How does a small protein hold on to a surface that mixes oily side chains, charges and polar backbone? That is the problem posed by this site on an ABM domain-containing protein from the Terrabacteria group, where strands and a helix offer different kinds of chemistry. Burying nonpolar surface is generally rewarded, but each polar group taken out of water needs a new partner.

The target sequence: MSCLRVQWTVILFTMAGPFLFVATNKVRDGRLADERRRAPEWARLIQEREPRLIGFHEYVSADGSEVEFVQIHPDAASFEHHMRLLADQPYGGNLDGVTSIRIYGQPTPAILEMLERAAGPDVSVTVLSEHLGGFTRA

The starting minibinder, 68 residues long: MFEFKVLEELLEELKELVKEIKETGGGEEEKKAFKSFAKKHLGMTEKESTYVFLSIKFVKVDVDIEVV

Computed backbone of the complex, before any changes:
Amino acid sequence: MSCLRVQWTVILFTMAGPFLFVATNKVRDGRLADERRRAPEWARLIQEREPRLIGFHEYVSADGSEVEFVQIHPDAASFEHHMRLLADQPYGGNLDGVTSIRIYGQPTPAILEMLERAAGPDVSVTVLSEHLGGFTRA
Amino acid sequence: MFEFKVLEELLEELKELVKEIKETGGGEEEKKAFKSFAKKHLGMTEKESTYVFLSIKFVKVDVDIEVV
């Protein structure tokens, strides 16, 4: 009788850190000024709708061709709430697609399914799931 | 010896499936092949087989198998 151990049993005992989501999007030609105008309004909406979110920031590349969202969540459930909000809110009218997704923390099954839908031949996906240590200042 | 060879064949097939997911990036063919193997030989449900496949694809986990 064989006994098989699969990777997912280890996940239950991993010490959790914050859940970070970092995504880079291309800026659609001619739409940078619109995105600069939208960014603070979008952040304000996120702040109002996601009370557990620790930090939400949008940065632009030096040449203006890309923006990057940096999200600091207390856990994966907070990011799942964010996913549900985005399903009802088209946010990417100035943007021309995701090029990179980086996740720090252990994705849930729902988050893995989102990654599968977002992934494509031109989308880089990186997950660093094991937290070795750190703090978030109160 | 016969029992050992059967276990070895299952382990080698699993290793090849995981290797293919990593080498190709885990397309539909690799997904189907892995999930079929996992349900048939590893006792996984449909949901478990999907979760493990996606974990290999995106988290790049290695599958550890102990023979007892």
């Amino acid at each position: 009788m064989s006994c098989l151990r699969v990777q997912w049993t280890v996940i239950l005992f991993t010490m959790a850190g914050p859940f970070l989501f970092v995504a880079t999007n291309k800026v659609r030609d001619g739409r940078l000024a619109d995105e600069r105008r939208r960014a603070p309004e979008w952040a304000r909406l996120i702040q109002e709708r996601e009370p557990r979110l620790i930090g939400f920031h949008e940065y632009v590349s030096a040449d203006g061709s890309e923006v990057e969202f940096v999200q600091i969540h207390p856990d994966a459930a907070s990011f799942e709430h964010h996913m549900r909000l985005l399903a009802d809110q088209p946010y990417g009218g100035n943007l021309d697609g995701v090029t990179s997704i980086r996740i720090y923390g252990q994705p849930t099954p729902a988050i893995l399914e989102m990654l599968e839908r977002a992934a494509g031949p031109d989308v880089s996906v990186t997950v660093l799931s094991e937290h070795l240590g750190g703090f978030t200042r109160a | 010896m016969f029992e050992f060879k059967v276990l070895e064949e299952l382990l080698e097939e699993l290793k090849e499936l995981v290797k293919e997911i990593k080498e190709t990036g885990g397309g539909e063919e690799e997904k189907k092949a892995f999930k079929s193997f996992a349900k048939k030989h590893l006792g996984m449900t449909e949901k478990e087989s999907t979760y493990v496949f996606l974990s290999i694809k995106f988290v790049k986990v290695d599958v550890d198998i102990e023979v007892v």

All structures and effects of mutations here are computed predictions, not measurements.

At the start, the binder's third helix supplies much of the contact. Its Tyr51, Leu54 and Phe58 lie against the target helix around Leu112, while binder Met44 and Val52 meet target Trp8. From here on, residues belong to the binder unless assigned to the target. Each variant is built on the best design so far, the working design, and its mutations carry forward only if predicted binding improves.

## Variant 1

Glu3 and Lys5 in the first strand, and Val61 in a loop, have no steady contact with the target. How would you describe the impact of E3R, K5H and V61L on binding?

Result: Positive, by prediction, and all three mutations are kept. The binder shifts, and the backbones of Met1, Arg3 and His5 hydrogen-bond to those of target Ile11, Thr9 and Gln7. Phe2 gains target Trp8, while Leu61 only grazes the surface. This ladder of bonds is the signature of antiparallel strand pairing and probably explains the gain, though no single mutation can claim it.

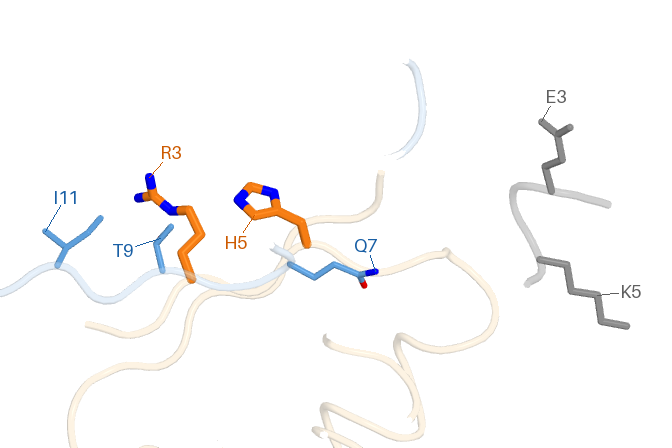
E3R and K5H near target Gln7, Thr9 and Ile11, with the old binder overlaid on the new pose, old side chains gray, new ones orange and target residues blue. Only one of the repeated predictions is pictured each time, with dashes for its possible hydrogen bonds; the text counts only contacts that most of the models share.

## Variant 2

His5 pairs with target Gln7, and Leu42 in the second helix brushes target Gln7 and Trp8. Can H5M with L42V be regarded as beneficial?

Result: No, the pair is predicted to be detrimental. Val42 settles against target Val6 and Trp8, but Met5 loses the backbone bond. The new packing apparently fails to repay the shortened pairing.

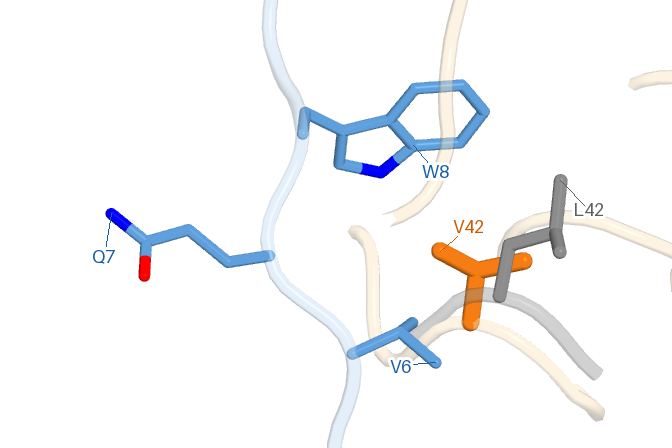
L42V beside target Val6, Gln7 and Trp8.

## Variant 3

Arg3 pairs with target Thr9, Leu42 skims the same strand, and Phe58 nestles among target Leu112, Leu115, Glu116, Ala119 and Val125. Suppose R3L, L42M and F58Y are introduced. What happens to binding?

Result: It is expected to weaken greatly. Tyr58 hydrogen-bonds to target Glu116 and Met42 meets target Val6, but the binder shifts, moving Leu3 to target Arg5 and Gln7. Positions 1 and 3 lose their backbone bonds, which probably outweighs the gains.

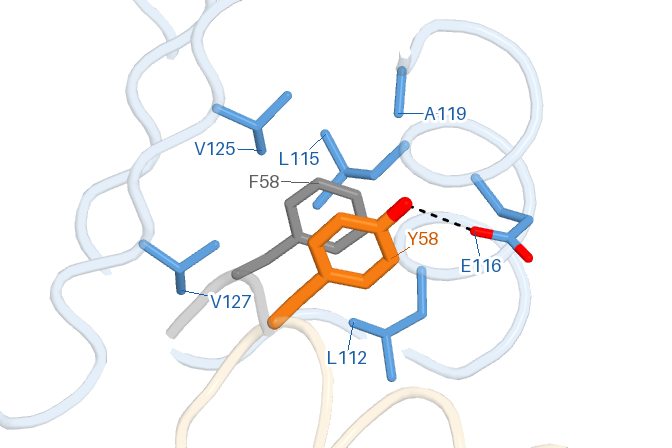
F58Y among target Leu112, Leu115, Glu116 and Val125.

## Variant 4

Phe2 rests on target Trp8 and Val10, and Tyr51 on target Pro109 and Leu112. True or false: compared with the working design, F2W with Y51F changes binding very little.

Result: False; predicted binding deteriorates sharply. Phe51 keeps the same partners, but Trp2 finds none, and the shifted binder loses its pairing at positions 1 and 3. The larger ring at position 2 is the likelier cause.

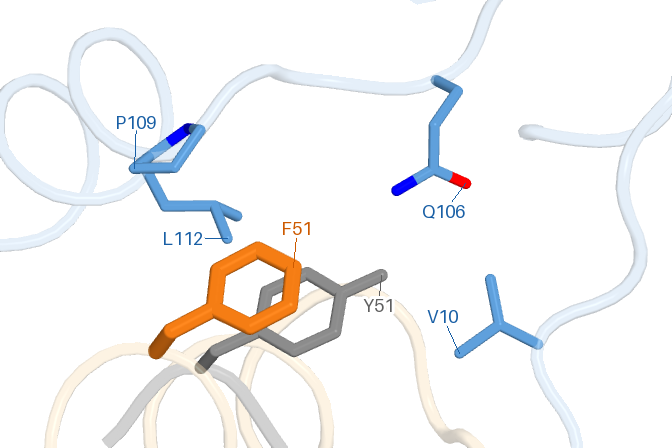
Y51F near target Val10, Pro109 and Leu112.

## Variant 5

Met44 reaches from a loop to target Trp8, Tyr51 covers target Pro109 and Leu112, and Leu61 grazes target Val10, Leu12 and Ser129. What is the impact of M44Q, Y51W and L61S?

Result: Strongly negative, in the prediction. No reliable bound arrangement emerges, so contacts cannot explain it. Making two nonpolar side chains polar while enlarging a ring plausibly spoils the fit.

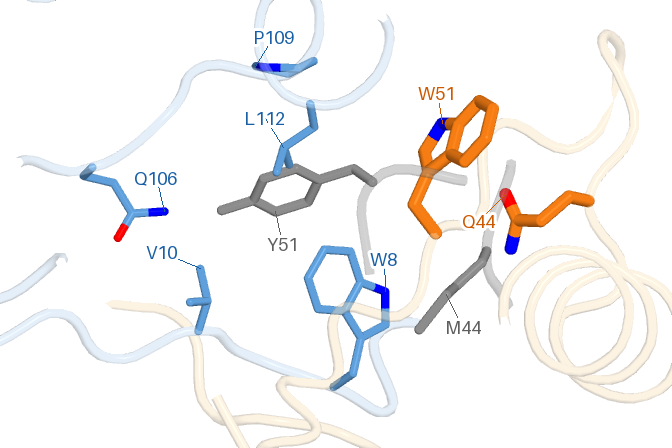
Y51W and M44Q overlaid on the earlier pose, near target Trp8, Pro109 and Leu112.

## Variant 6

Phe4 lies on target Trp8, Phe58 fills the patch around target Leu115, and Leu61 lightly touches the surface near target Leu12. Can F4D, F58D and L61T be considered helpful?

Result: No, they are predicted to be very harmful, and the binder cannot be placed with confidence. Aspartate is costly to strip of water, so it probably suits neither ring's site, and at position 58 it may also repel target Glu116.

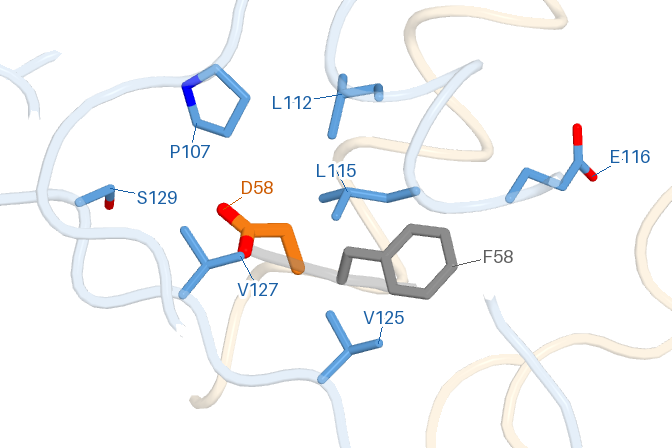
F58D overlaid on the earlier pose, among target Leu112, Leu115, Glu116 and Val125.

## Variant 7

Suppose R3E restores the original glutamate opposite target Thr9, while F58W enlarges the ring lying on target Leu115 and its neighbors. What becomes of binding?

Result: It is predicted to weaken severely, leaving no dependable pose to inspect. Tryptophan may be too bulky here, and glutamate may disfavor the strand pairing, but the two effects cannot be separated.

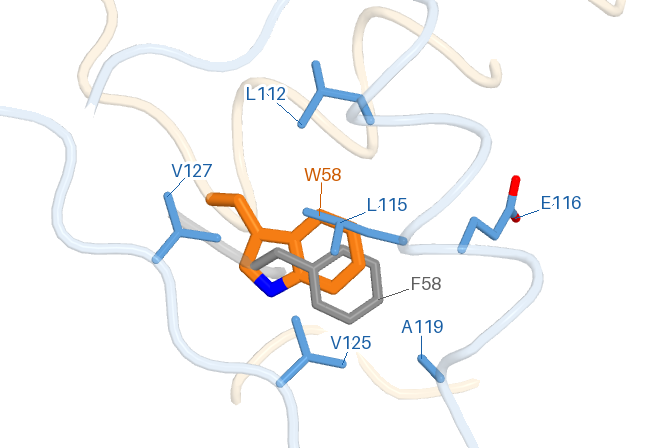
F58W among target Leu112, Leu115, Ala119 and Val125.

## Variant 8

Met1 pairs with and leans on target Ile11, Leu42 brushes target Gln7 and Trp8, and Leu54 lies across target Leu112, Glu113 and Glu116. True or false: M1F, L42H and L54W make little difference.

Result: False; modelled binding falls steeply. Yet Phe1 and Trp54 keep their predecessors' partners, His42 grazes target Val6 and Gln7, and Lys57 gains a salt bridge to target Glu116. The contacts do not explain this loss.

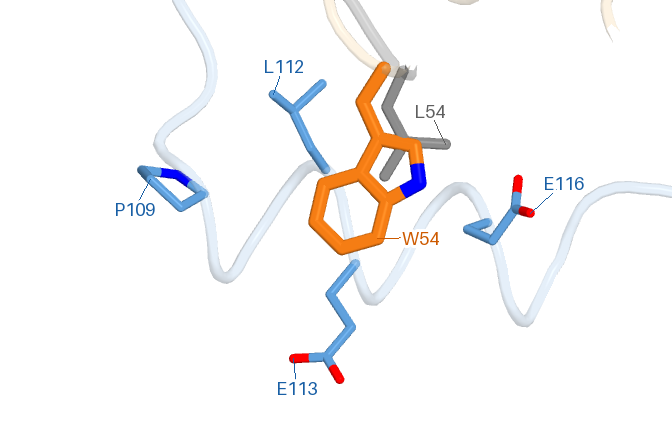
L54W against target Leu112, Glu113 and Glu116.

## Variant 9

Phe2 and Phe4 both touch target Trp8, and His5 pairs with target Gln7. How would you describe the effect of F2L, F4L and H5K?

Result: Very negative, by prediction. All three positions disengage, the first strand unpairs, and Glu66 in the second strand bonds to the backbone of target Gln7 instead. Leucine may be a poor substitute for a flat ring against tryptophan, though Lys5 could share the blame.

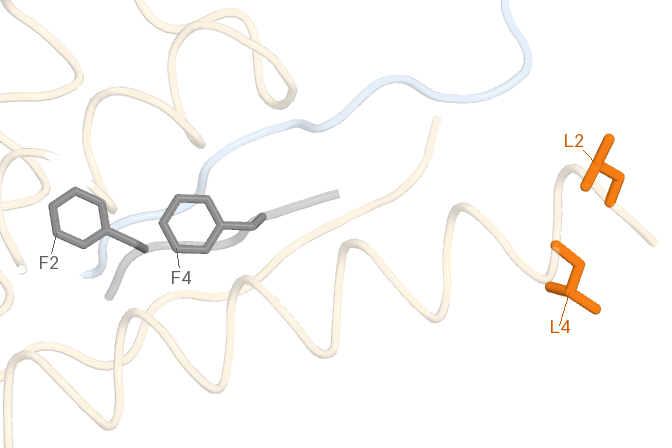
F2L and F4L, with the old binder overlaid on the new pose and no target residue close enough to draw.

## Variant 10

Arg3, Phe4 and His5 meet target Thr9, Trp8 and Gln7, respectively. Can R3K, F4M and H5K be regarded as beneficial for engaging the target?

Result: No, they are predicted to be highly detrimental. The binder moves, Lys3 lands on target Leu4, and Met4 and Lys5 lose contact. Although strand pairing uses backbone atoms, side chains seem to decide whether it forms, and a positive charge at position 3 is not enough.

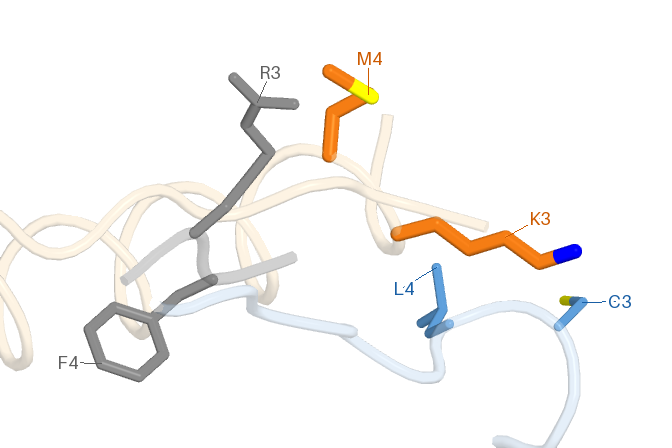
R3K and F4M near target Cys3 and Leu4, with the old binder overlaid on the new pose.

## Variant 11

Neither Ala38 in the second helix nor Asp62 in a loop steadily touches the target. Suppose we introduce A38L and D62P. What happens to binding?

Result: It is expected to improve, and both mutations join the working design. Neither new residue makes steady target contact, so the interface offers no explanation. Leucine might fill out the binder's core, or proline might stiffen its loop.

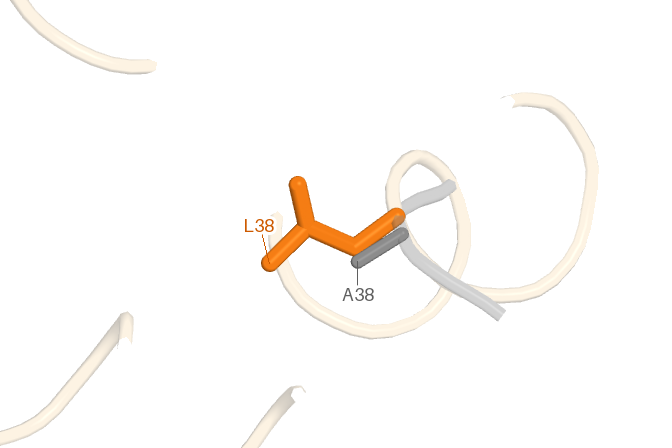
A38L, with no target residue close enough to draw.

## Variant 12

Phe2 sits on target Trp8 and Val10, and Lys31 in the second helix forms a salt bridge with target Glu116. True or false: F2S with K31N leaves binding much the same.

Result: False; computed binding deteriorates greatly. Ser2 loses contact, Asn31 only skims target Glu116, and the displaced binder gives up backbone bonds at positions 1 and 3. Losing the ring and losing the charge may both contribute.

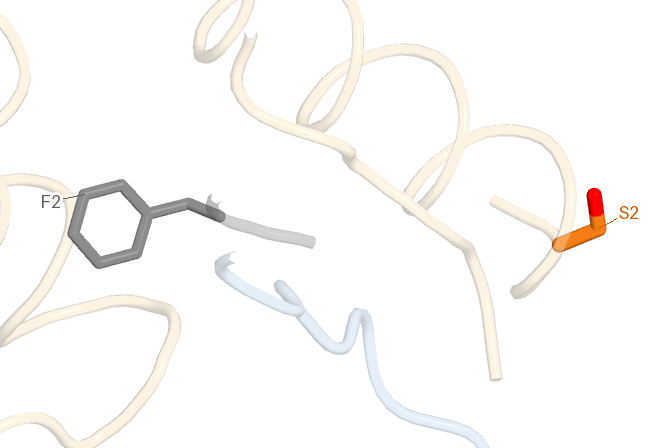
F2S, with the old binder overlaid on the new pose and no target residue close enough to draw.

## Variant 13

Leu10 in the first helix, Lys47 in the third and Val67 in the second strand all lack steady target contacts. What impact would you expect from L10N, K47E and V67A?

Result: Positive, in the prediction, and all three carry forward. The new residues also stay off the target, but His5 now rests against target Cys3 and Gln7, and Leu7 against target Val6. The benefit may be indirect, letting this stretch of the binder settle closer.

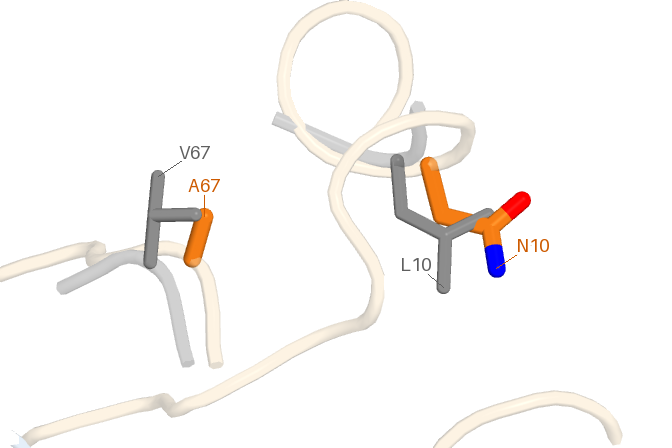
L10N and V67A, with no target residue close enough to draw.

## Variant 14

Along the third helix, Leu54 and Phe58 cover the target helix around Glu116, and Val59 meets target Pro107 and Val127. Can L54V, F58Q and V59A be called beneficial?

Result: No, they are predicted to do great harm, and no trustworthy pose remains. Shrinking two side chains and making another polar probably removes too much of the helix's nonpolar face.

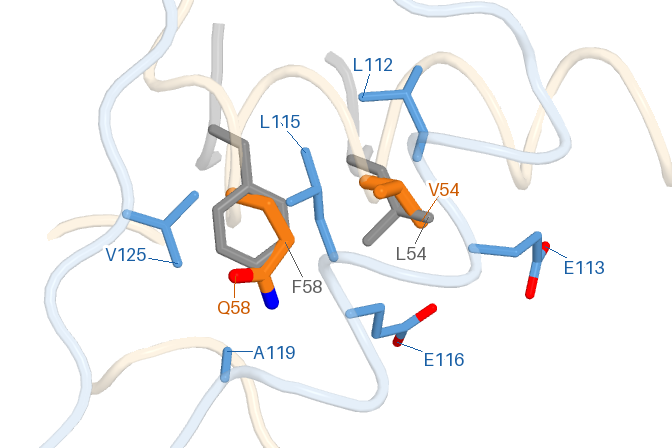
F58Q and L54V near target Leu112, Leu115, Glu116 and Val125.

## Variant 15

Val18 in the first helix has no steady target partner, Met44 touches target Trp8, and Val59 touches target Pro107 and Val127. Suppose V18L, M44P and V59I are made. How does binding respond?

Result: It is expected to weaken sharply. The binder shifts, Pro44 leaves target Trp8, Ile59 trades target Val127 for Leu112, and Leu18 stays uninvolved. Proline's short reach and constrained backbone are plausible causes, as is the extra bulk at position 59.

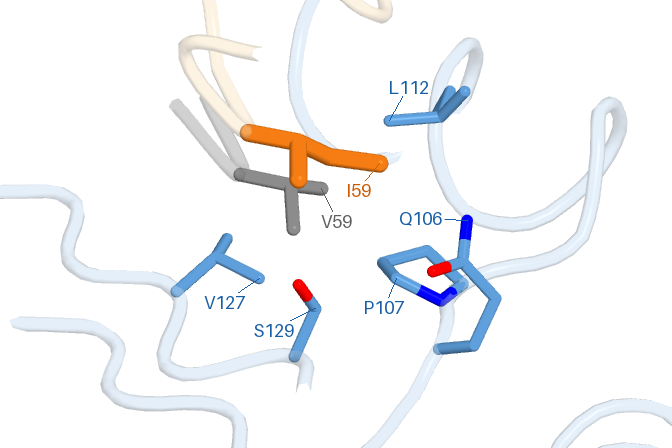
V59I near target Pro107, Leu112 and Val127.

## Variant 16

Met44 lies against target Trp8, and Leu61 by now rests on target Leu12. True or false: M44W with L61Q hardly changes binding.

Result: False; predicted binding is far poorer. Trp44 still meets target Trp8, but Phe4 no longer does, and Gln61 merely brushes target Gln106. The large ring may crowd out Phe4, while glutamine gives up a nonpolar contact.

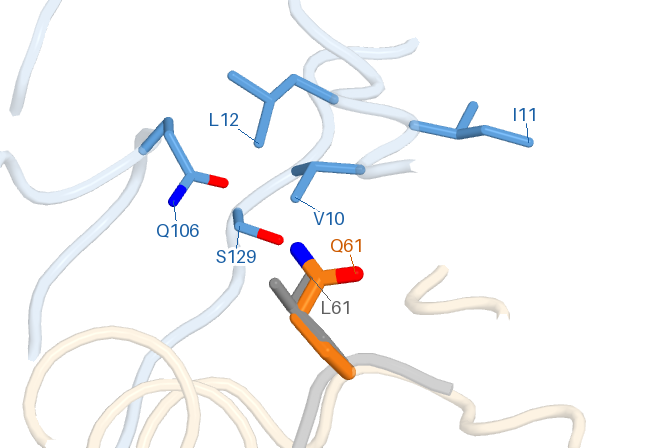
L61Q near target Val10, Leu12 and Gln106.

## Variant 17

Met44 and the third helix's Glu48 touch target Trp8, while Tyr51 covers target Pro109 and Leu112. How would you describe the impact of M44G, E48Q and Y51W?

Result: Strongly negative, as modelled. Gln48 keeps target Trp8, Gly44 loses it, and Trp51 exchanges target Leu112 for Val10. Removing methionine's side chain probably costs packing, and the larger ring may fit the target helix less well.

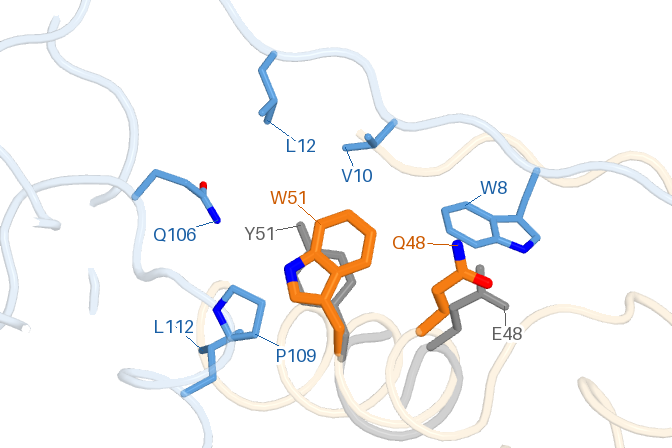
Y51W and E48Q near target Trp8, Val10, Pro109 and Leu112.

## Variant 18

Met1 pairs with target Ile11, Leu54 spans target Leu112, Glu113 and Glu116, and Leu61 touches target Leu12. Can M1V, L54H and L61A be regarded as beneficial?

Result: No, they are predicted to be very detrimental. Val1 keeps the backbone bond and reaches target Phe13, and His54 keeps leucine's partners, but Ala61 loses contact and packing thins elsewhere. Alanine may be too short, and histidine too polar beside target Leu112.

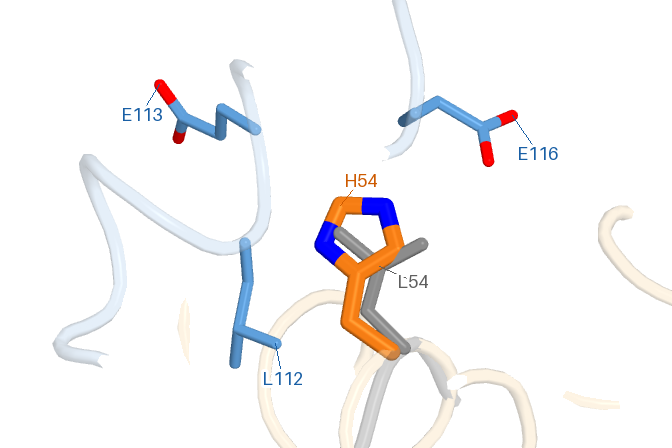
L54H against target Leu112, Glu113 and Glu116.

## What this target asks of a binder

The best design is variant 13, which carries E3R, K5H, L10N, A38L, K47E, V61L, D62P and V67A. It is predicted to bind far better than the start, and its interface is modelled with confidence.

Its sequence: MFRFHVLEENLEELKELVKEIKETGGGEEEKKAFKSFLKKHLGMTEEESTYVFLSIKFVKLPVDIEAV

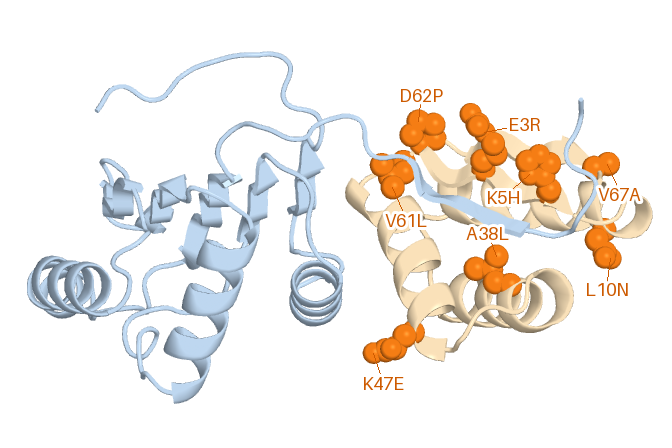
The whole final complex, with the target pale blue, the binder pale orange and side chains that differ from the start as orange spheres.

The predictions favor a binder that joins strand pairing to nonpolar packing. Met1, Arg3 and His5 pair through their backbones with target Ile11, Thr9 and Gln7. Between them, Phe2 and Phe4 set their rings against target Trp8, joined by the flexible Met44 and by Glu48 and Val52.

On the third helix, the favored face has tyrosine at 51, leucine at 54, phenylalanine at 58 and a compact valine at 59, covering the target helix and nearby target Val125 and Val127. Leu61 adds nonpolar contact with target Leu12, and Lys31 supplies a positive partner for target Glu116.

The predictions disfavor variants that shrink these nonpolar side chains or make them polar, but bulk is no remedy: every variant introducing tryptophan fares far worse. Because mutations always come in groups, each preference remains an inference. All the predicted gains come from mutating positions with no steady target contact beforehand, which argues for preserving the existing anchors and exploring around them.